The target is the cyclin N-terminal domain of human Cyclin-J. The site combines helices and loops, with hydrophobic patches bordered by polar and acidic residues. The binder is an antibody Fv.

Target sequence: DIHQALRYKELKLPSYKGQSPQLSLRRYFADLIAIVSNRFTLCPSARHLAVYLLDLFMDRYDISIQQLHLVALSCLLLASKFEEKEDSVPKLEQLNSLGCMTNMNLVLTKQNLLHMELLLLETFQWNLC

Starting design: VH: QVQLQQSGPRLVRPSQTLSLTCAISGDSIKSSDYAWSWIRQSPSRGLEWLGRTQYYYGWRNEYAVSVKSRITVNPDTSRNQFTLQLNSVTPEDTALYYCARDLNLFVHPIIDYWGQGTLVTVSS VL: QSALTQPASVSGSPGQSITISCTGTSSDIGYNHIRTWYQQHPDKAPKVLLYYNRIRDSGVSSRFSGSKSGNTASLTISGLQAEDQADYHCSSYASSNTVVFGGGTKLTVL

Modelled complex:
Amino acid sequence: DIHQALRYKELKLPSYKGQSPQLSLRRYFADLIAIVSNRFTLCPSARHLAVYLLDLFMDRYDISIQQLHLVALSCLLLASKFEEKEDSVPKLEQLNSLGCMTNMNLVLTKQNLLHMELLLLETFQWNLC
Amino acid sequence: QVQLQQSGPRLVRPSQTLSLTCAISGDSIKSSDYAWSWIRQSPSRGLEWLGRTQYYYGWRNEYAVSVKSRITVNPDTSRNQFTLQLNSVTPEDTALYYCARDLNLFVHPIIDYWGQGTLVTVSS
Amino acid sequence: QSALTQPASVSGSPGQSITISCTGTSSDIGYNHIRTWYQQHPDKAPKVLLYYNRIRDSGVSSRFSGSKSGNTASLTISGLQAEDQADYHCSSYASSNTVVFGGGTKLTVL
């Protein structure tokens, strides 16, 4: 169960007070991406791209743990749009139904997603096909 | 359509607390889409972001380092408004104060609606 | 805390193109490379022009464009018009989840 696995990992997350505290959480959110990508049967290239985007984003920004859930799922959604056919891209409602989102009362809105996607595209300056 | 209406005193004496209110219509202060900021403007310092309040997994506040020891921003959900309290003011706090809506739930400020501004003078 | 440097003033004649720069420091924590631009007419609150360096807000003329190279962002106004006379501010995200503004640039249309 993805929600139980993530809950156990959240309880054991290290308390990191260094220059970039989100780096101690990187493994947790990379695991989140892997678990969710498997649930939606996304190809390995989509998962790898999502983790790459997460890494670049965390390298540039300090973000709260709660916001990192939204960032990680946004990276996965963006990566799936590039690597998957449209029918295989997870829908926003499906992401908001995940236990980690409902248990923490987190909602990724269409506006949040649009702005996160625009930010990721501008920050990384990559060509989207 | 969102509108932000400011109120509060225009003259404050040194060492007192500056207190301003921003009433929101057209949006909820608890919206998952927005944060709510105070910004001030003076000829000598230009625009200065002071802080924000945001409902995101509970109420969260962020304050500029320069005022962090003196500032509080308080949301009021029942009145759909938020306040600025700045303690121990000096004449250097004289400025035009704005409340504002911010699209930045993550990392980048996009201040897309501003209140009308309140010129606050701090003087004996 | 990072500072954003803008020229205090620029000027141009109607029909010309002008550029306003906004430069951060190379020591910015988090390497914040995103700028938001605001236009402020006298006695009015600022209004957002561009966000994420170059995306125009709804209703903003295509005469306004933005770019960024390294730590320097640029706002370019082509086909300068009298109503473009205003103050222009850039902003960015600073470390510790704070917001910073540049000093502002007064544009005079001659």

All structures and binding outcomes here are computed predictions, not experimental measurements. Numbering is sequential along each chain. Binder residues are marked heavy-chain or light-chain; unmarked residues belong to the target. Each design modifies the incumbent, the best so far.

Do heavy-chain Y56Q, Y57R and L105P with light-chain Y93R make the starting design a better binder?

Prediction: Yes, and all four changes carry forward. Two CDR-H2 tyrosines that rested against Gln66 and Leu106 give way to hydrogen bonds with the target's backbone: heavy-chain Gln56 reaches Val107, and heavy-chain Arg57 reaches Asn96, Met101 and Leu106. Light-chain Arg93 bonds to the backbone of Asp62, which tyrosine only grazed, while heavy-chain Pro105 loses a backbone bond to Gln67. Exposed backbone carbonyls plausibly suit these long hydrogen-bond donors, though no single change can take the credit.

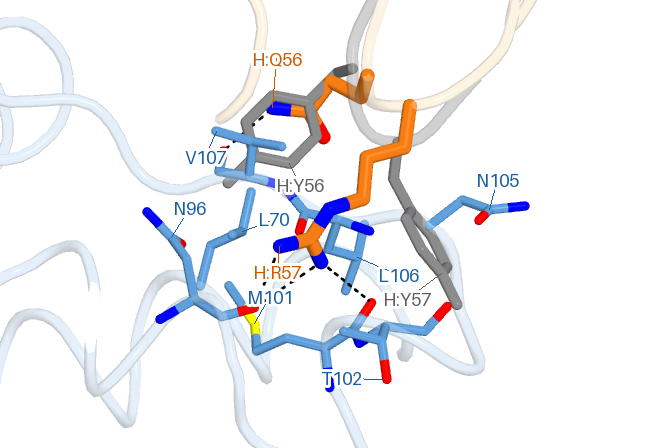
Heavy-chain Y57R and Y56Q near Asn96, Met101, Leu106 and Val107, with the old binder overlaid on the new pose, old side chains gray, new ones orange and target residues blue. The close-ups each come from a single predicted structure, whose polar contacts are dashed; the text follows the consensus of the predictions, so the two can differ.

Is there any binding benefit from heavy-chain Q54Y with light-chain Y31K, I34L and R93Y?

Prediction: No benefit, no harm; the incumbent stays. Light-chain position 31 leaves Ser20 and Pro21 to bond with Asp59 and Asp62, while light-chain position 93 loses its hold on Asp62 and Ile63, so gain and loss may cancel. Light-chain Leu34 packs as isoleucine did, and heavy-chain position 54 remains out of contact.

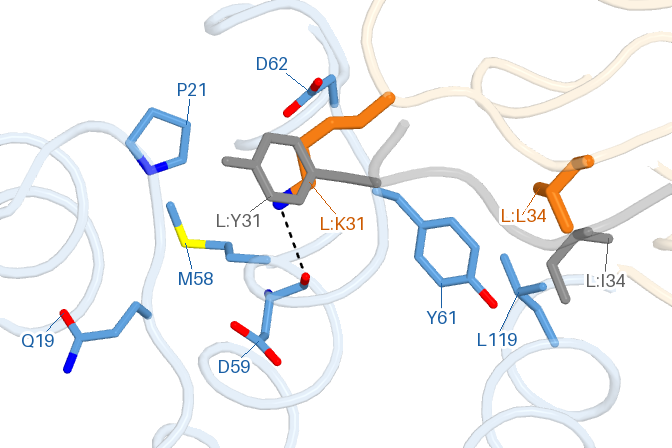
Light-chain Y31K and I34L near Asp59, Tyr61, Asp62 and Leu119.

What word describes the binding consequence of heavy-chain S32N, Q56K and R60Y with light-chain Y52T?

Prediction: Decline, and a large one. The replaced heavy-chain residues engaged Met104, Asn105 and Val107, and light-chain Tyr52 lay along the His115 helix. No reliable pose emerges, so new contacts cannot explain the loss.

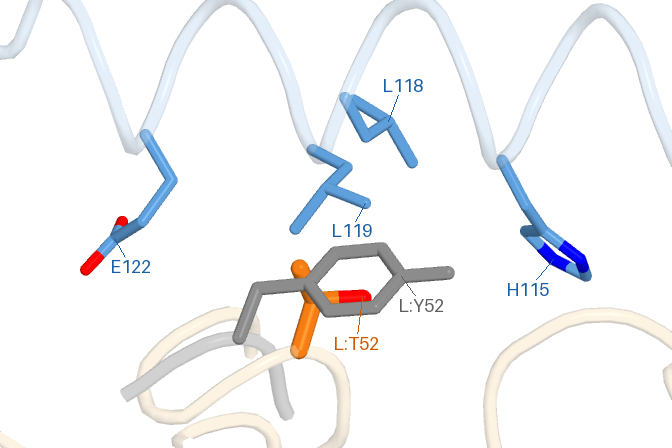
Light-chain Y52T with His115, Leu118, Leu119 and Glu122.

Does light-chain I29V make this a better binder?

Prediction: No, it is about the same. Neither side chain steadily touches the target, so removing a methyl group probably matters little.

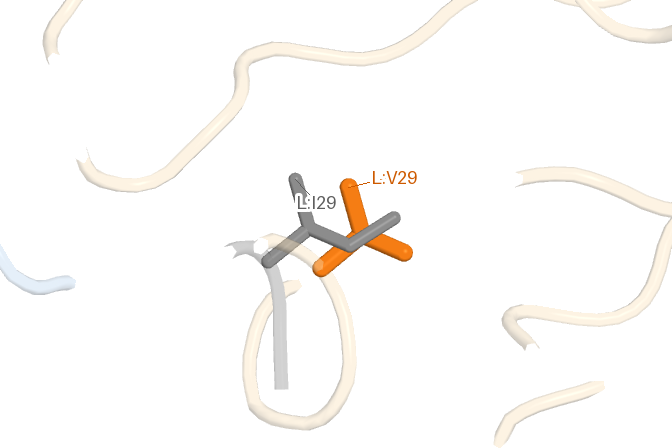
Light-chain I29V, with no target residue close enough to draw.

Is there any binding benefit from heavy-chain R60T, N104T and F106T with light-chain R93L?

Prediction: None; they are a serious liability. In CDR-H3, heavy-chain Phe106 packed against Gln67, Leu70, Val71, Asn112 and Met116, whereas threonine packs only against Leu70. Removing the arginines costs bonds to the backbones of Met104, Asn105 and Asp62. Heavy-chain Thr104 trades His115 packing for bonds to Asn112, apparently too little compensation.

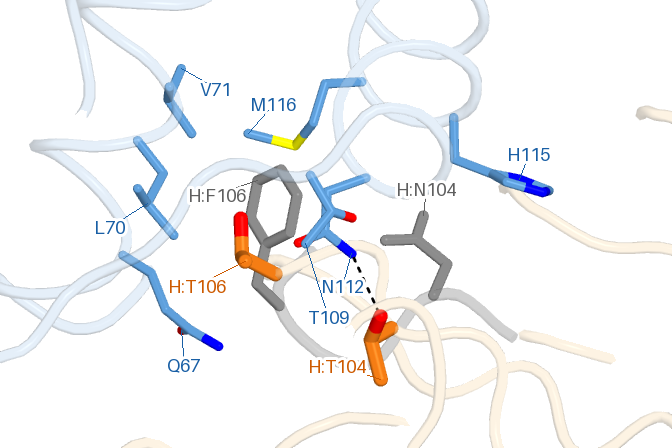
Heavy-chain F106T and N104T near Leu70, Asn112 and His115.

What binding effect follows from heavy-chain R52N, R57M and F106L with light-chain N32W?

Prediction: None. The pose shifts, and heavy-chain Met57 exchanges arginine's hydrogen bonds for packing against Gln66, Met104 and Leu106 and a backbone bond to Asn105. Light-chain Trp32 spreads over Leu56, Phe57, Arg60, Tyr61 and Thr123, where asparagine made little contact, perhaps offsetting the lost bonds. Heavy-chain Leu106 keeps the hydrophobic contacts, and heavy-chain position 52 stays off the interface.

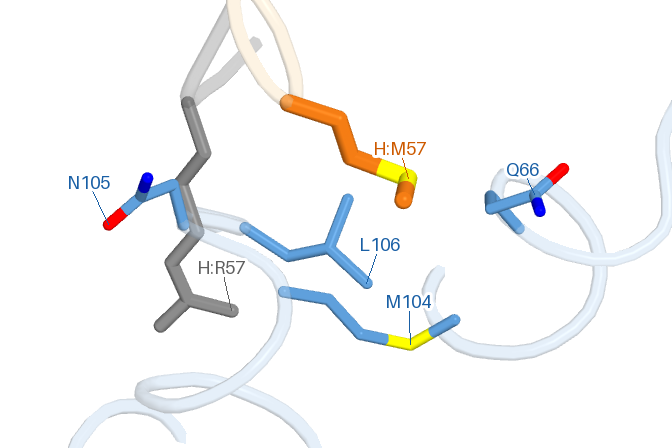
Heavy-chain R57M near Gln66, Met104, Asn105 and Leu106, with the old binder overlaid on the new pose.

Do heavy-chain S32N, G58S and F106I with light-chain I34A improve this binder?

Prediction: No, it is no different. Heavy-chain Ser58 adds a hydrogen bond to Asn105, and heavy-chain position 32 still touches Val107. Thinner packing may offset that gain: heavy-chain Ile106 loses Val71, Asn112 and Met116, and light-chain Ala34 scarcely reaches Tyr61 and Leu119.

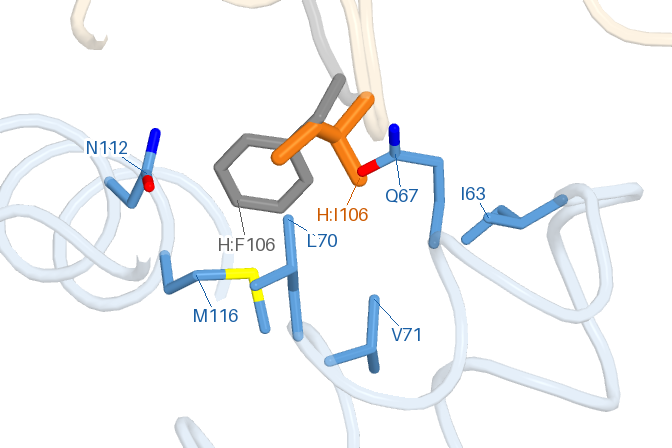
Heavy-chain F106I near Gln67, Leu70, Val71 and Met116.

Is there any binding benefit from heavy-chain F106I alone?

Prediction: No benefit, no harm. Isoleucine gives up Val71 and Met116 but keeps Leu70, Asn112 and the backbone bond to Gln67. This patch apparently does not require an aromatic ring.

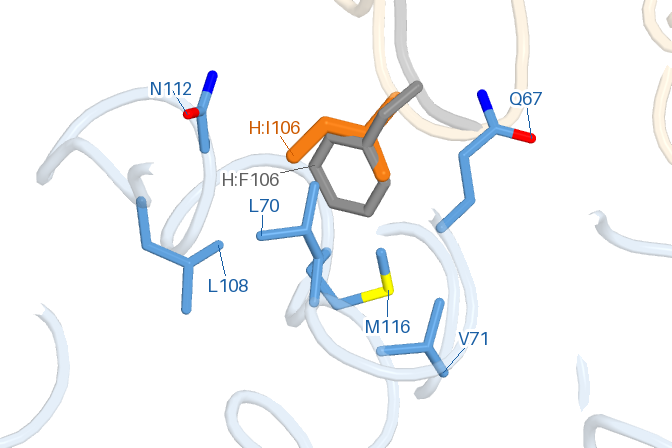
Heavy-chain F106I near Gln67, Leu70 and Asn112.

What word sums up the binding consequence of heavy-chain G58S alone?

Prediction: Improvement, though slight, and this becomes the incumbent. Glycine made no steady contact, while serine touches Asn105 and hydrogen-bonds to it. A small hydroxyl seems to suit this polar loop, although light-chain Arg93 also gains a bond to Gln67.

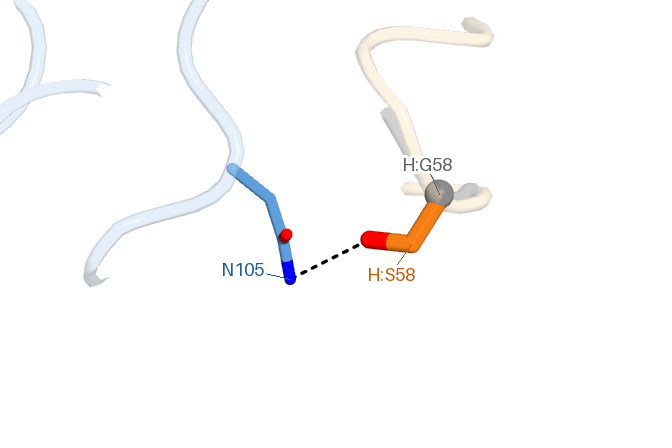
Heavy-chain G58S beside Asn105.

Does heavy-chain H108T make this a better binder?

Prediction: No, it is much the same. The histidine contacted Tyr61 and Leu119 in the starting design but has no steady partner in the incumbent, and threonine finds none either.

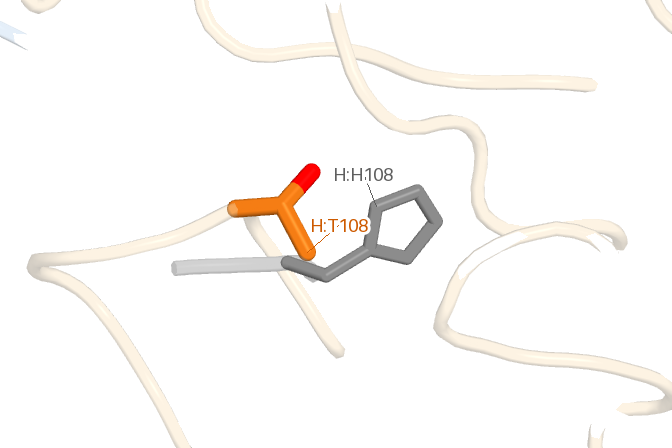
Heavy-chain H108T, with no target residue within drawing range.

Does binding benefit from light-chain I34A?

Prediction: It neither gains nor suffers. Isoleucine lay against Tyr61 and Leu119, while alanine merely brushes Tyr61. That packing may be dispensable, or new contacts from neighboring CDR-L1 residues to Asp59, Arg60 and Asp62 may compensate.

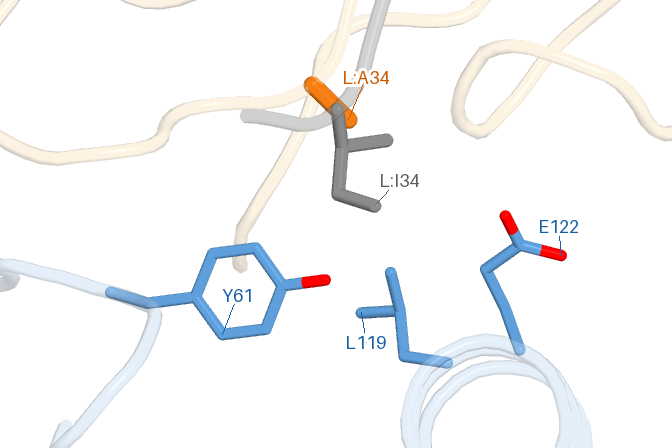
Light-chain I34A near Tyr61, Leu119 and Glu122.

What does heavy-chain F106V do to binding?

Prediction: Nothing. Valine retains packing with Leu70 and Asn112 and the backbone bond to Gln67, suggesting that a modest hydrophobic side chain suffices.

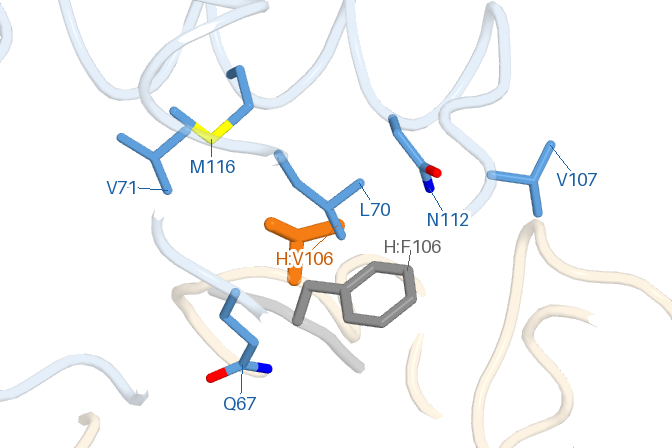
Heavy-chain F106V near Gln67, Leu70 and Asn112.

Does light-chain Y52A make this a better binder?

Prediction: No, a far worse one. This CDR-L2 tyrosine hydrogen-bonded to His115 and covered His115, Leu118 and Leu119; alanine touches only Glu122. Several heavy-chain hydrogen bonds also disappear. A broad ring with a polar tip seems well matched to a helix presenting leucines beside a histidine, and may steady the wider interface.

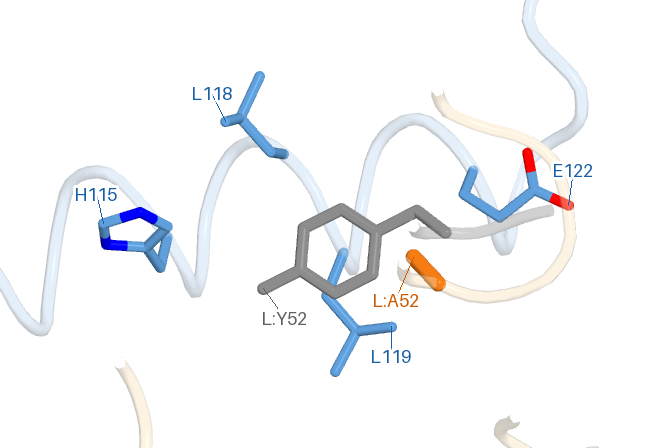
Light-chain Y52A facing His115, Leu118, Leu119 and Glu122.

Is there any binding benefit from heavy-chain Q56L with light-chain N32I, Y52S and N97S?

Prediction: None; they are a liability. The pose shifts, and the three light-chain positions lose their respective bonds to Asp62, His115 and Gln67. Heavy-chain Leu56 touches Val107, but its nonpolar side chain cannot bond to that backbone. Losing the tyrosine probably contributes, though the changes are not separated here.

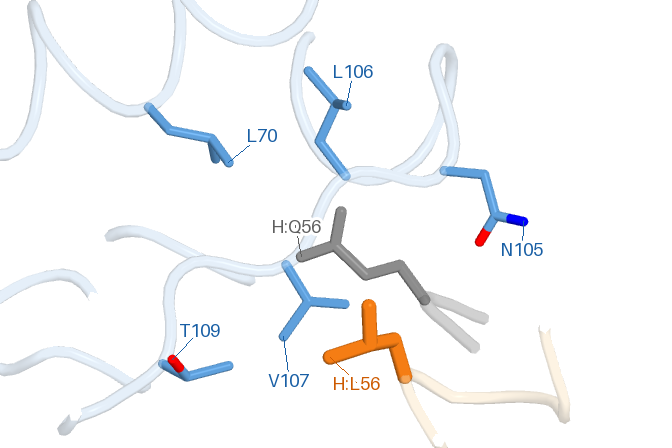
Heavy-chain Q56L near Leu70, Leu106 and Val107.

What word describes the binding effect of light-chain Y31R, I34L, N53D and I55R?

Prediction: None. Light-chain Asp53 loses asparagine's bond to Glu122, while light-chain Arg55 forms a salt bridge to it from a previously idle position, possibly an even trade. Light-chain Arg31 only skims Arg60, where tyrosine packed, and light-chain Leu34 keeps Tyr61 but loses Leu119.

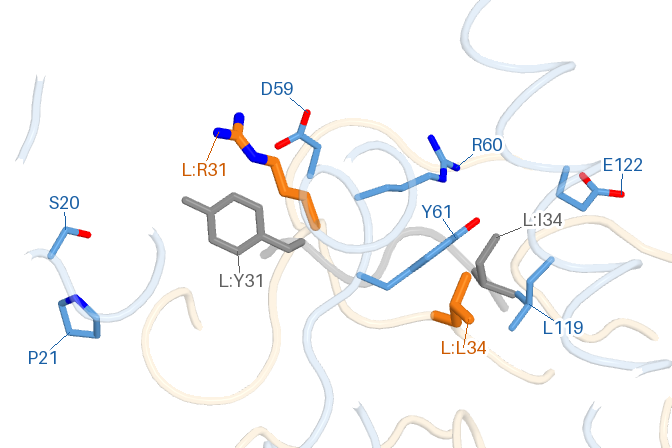
Light-chain Y31R and I34L near Arg60, Tyr61 and Leu119.

Do heavy-chain Y34T and Q56I with light-chain Y52I and R93F make a better binder?

Prediction: No, a much worse one. Heavy-chain Thr34 loses contact with Gln111. The other three new residues still pack against the target but forfeit hydrogen bonds to Val107, His115, Asp62 and Gln67. Together, these losses suggest that hydrophobic contact is a poor substitute for the polar links.

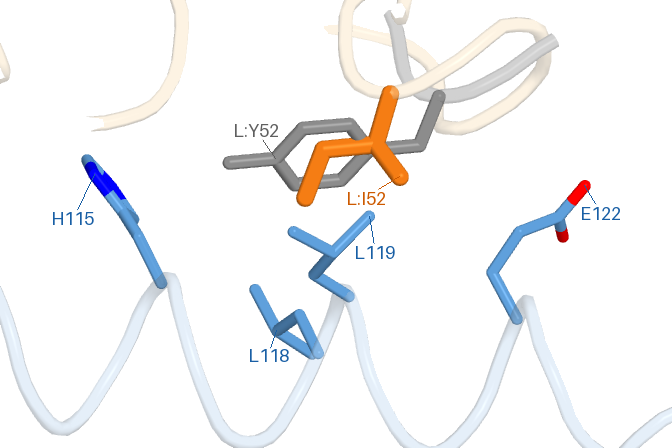
Light-chain Y52I facing His115, Leu118, Leu119 and Glu122.

Is there any binding benefit from light-chain Y31K alone?

Prediction: Yes, a slight predicted benefit, and the change is kept. Tyrosine rested on Arg60. Lysine keeps that contact, touches Asp59, bonds to the Met58 backbone and forms a salt bridge with Asp62. Its charge probably suits this acidic patch, but geometry may matter too, since arginine, tried alongside other changes, made no such bridge.

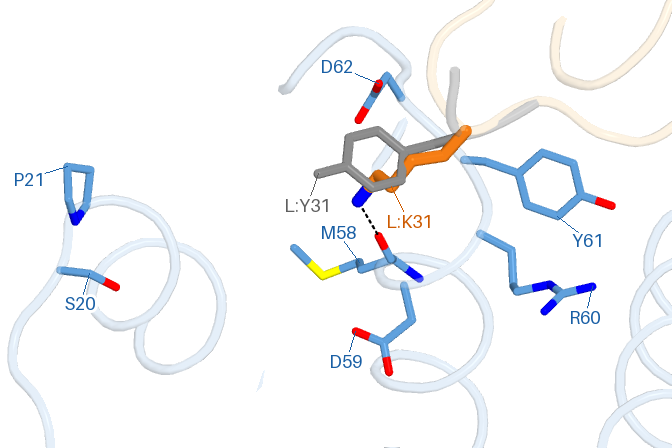
Light-chain Y31K near Met58, Asp59, Arg60 and Asp62.

This last design is the best overall and is predicted to bind far better than the start, with a confidently modelled interface. It carries heavy-chain Y56Q, Y57R, G58S and L105P and light-chain Y31K and Y93R.

Final design: VH: QVQLQQSGPRLVRPSQTLSLTCAISGDSIKSSDYAWSWIRQSPSRGLEWLGRTQYQRSWRNEYAVSVKSRITVNPDTSRNQFTLQLNSVTPEDTALYYCARDLNPFVHPIIDYWGQGTLVTVSS VL: QSALTQPASVSGSPGQSITISCTGTSSDIGKNHIRTWYQQHPDKAPKVLLYYNRIRDSGVSSRFSGSKSGNTASLTISGLQAEDQADYHCSSRASSNTVVFGGGTKLTVL

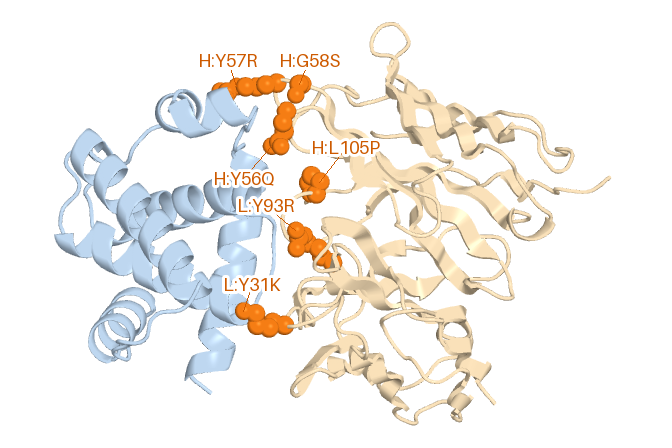
The final complex, with the target pale blue, the binder pale orange and side chains that differ from the start as orange spheres.

The predictions most clearly favor keeping light-chain Tyr52, whose ring covers Leu118 and Leu119 and which hydrogen-bonds to His115. Along the target stretch from Asn96 to Val107, they favor hydrogen-bond donors: heavy-chain Gln56, Arg57 and Arg60, none tested alone, with a small gain from heavy-chain Ser58. Around Asp62 they favor positive side chains, light-chain Lys31 and Arg93. Heavy-chain Asp33 at Thr109 and light-chain Arg54 at Glu122 also support the modelled interface but were never varied.

Heavy-chain position 106, against Leu70, accepts hydrophobic side chains of several sizes, and light-chain position 34 tolerates alanine. Changes out of reach of the target offer little. The predictions argue against replacing light-chain Tyr52, since every design lacking it fares worse, and against stripping several hydrogen-bonding side chains at once.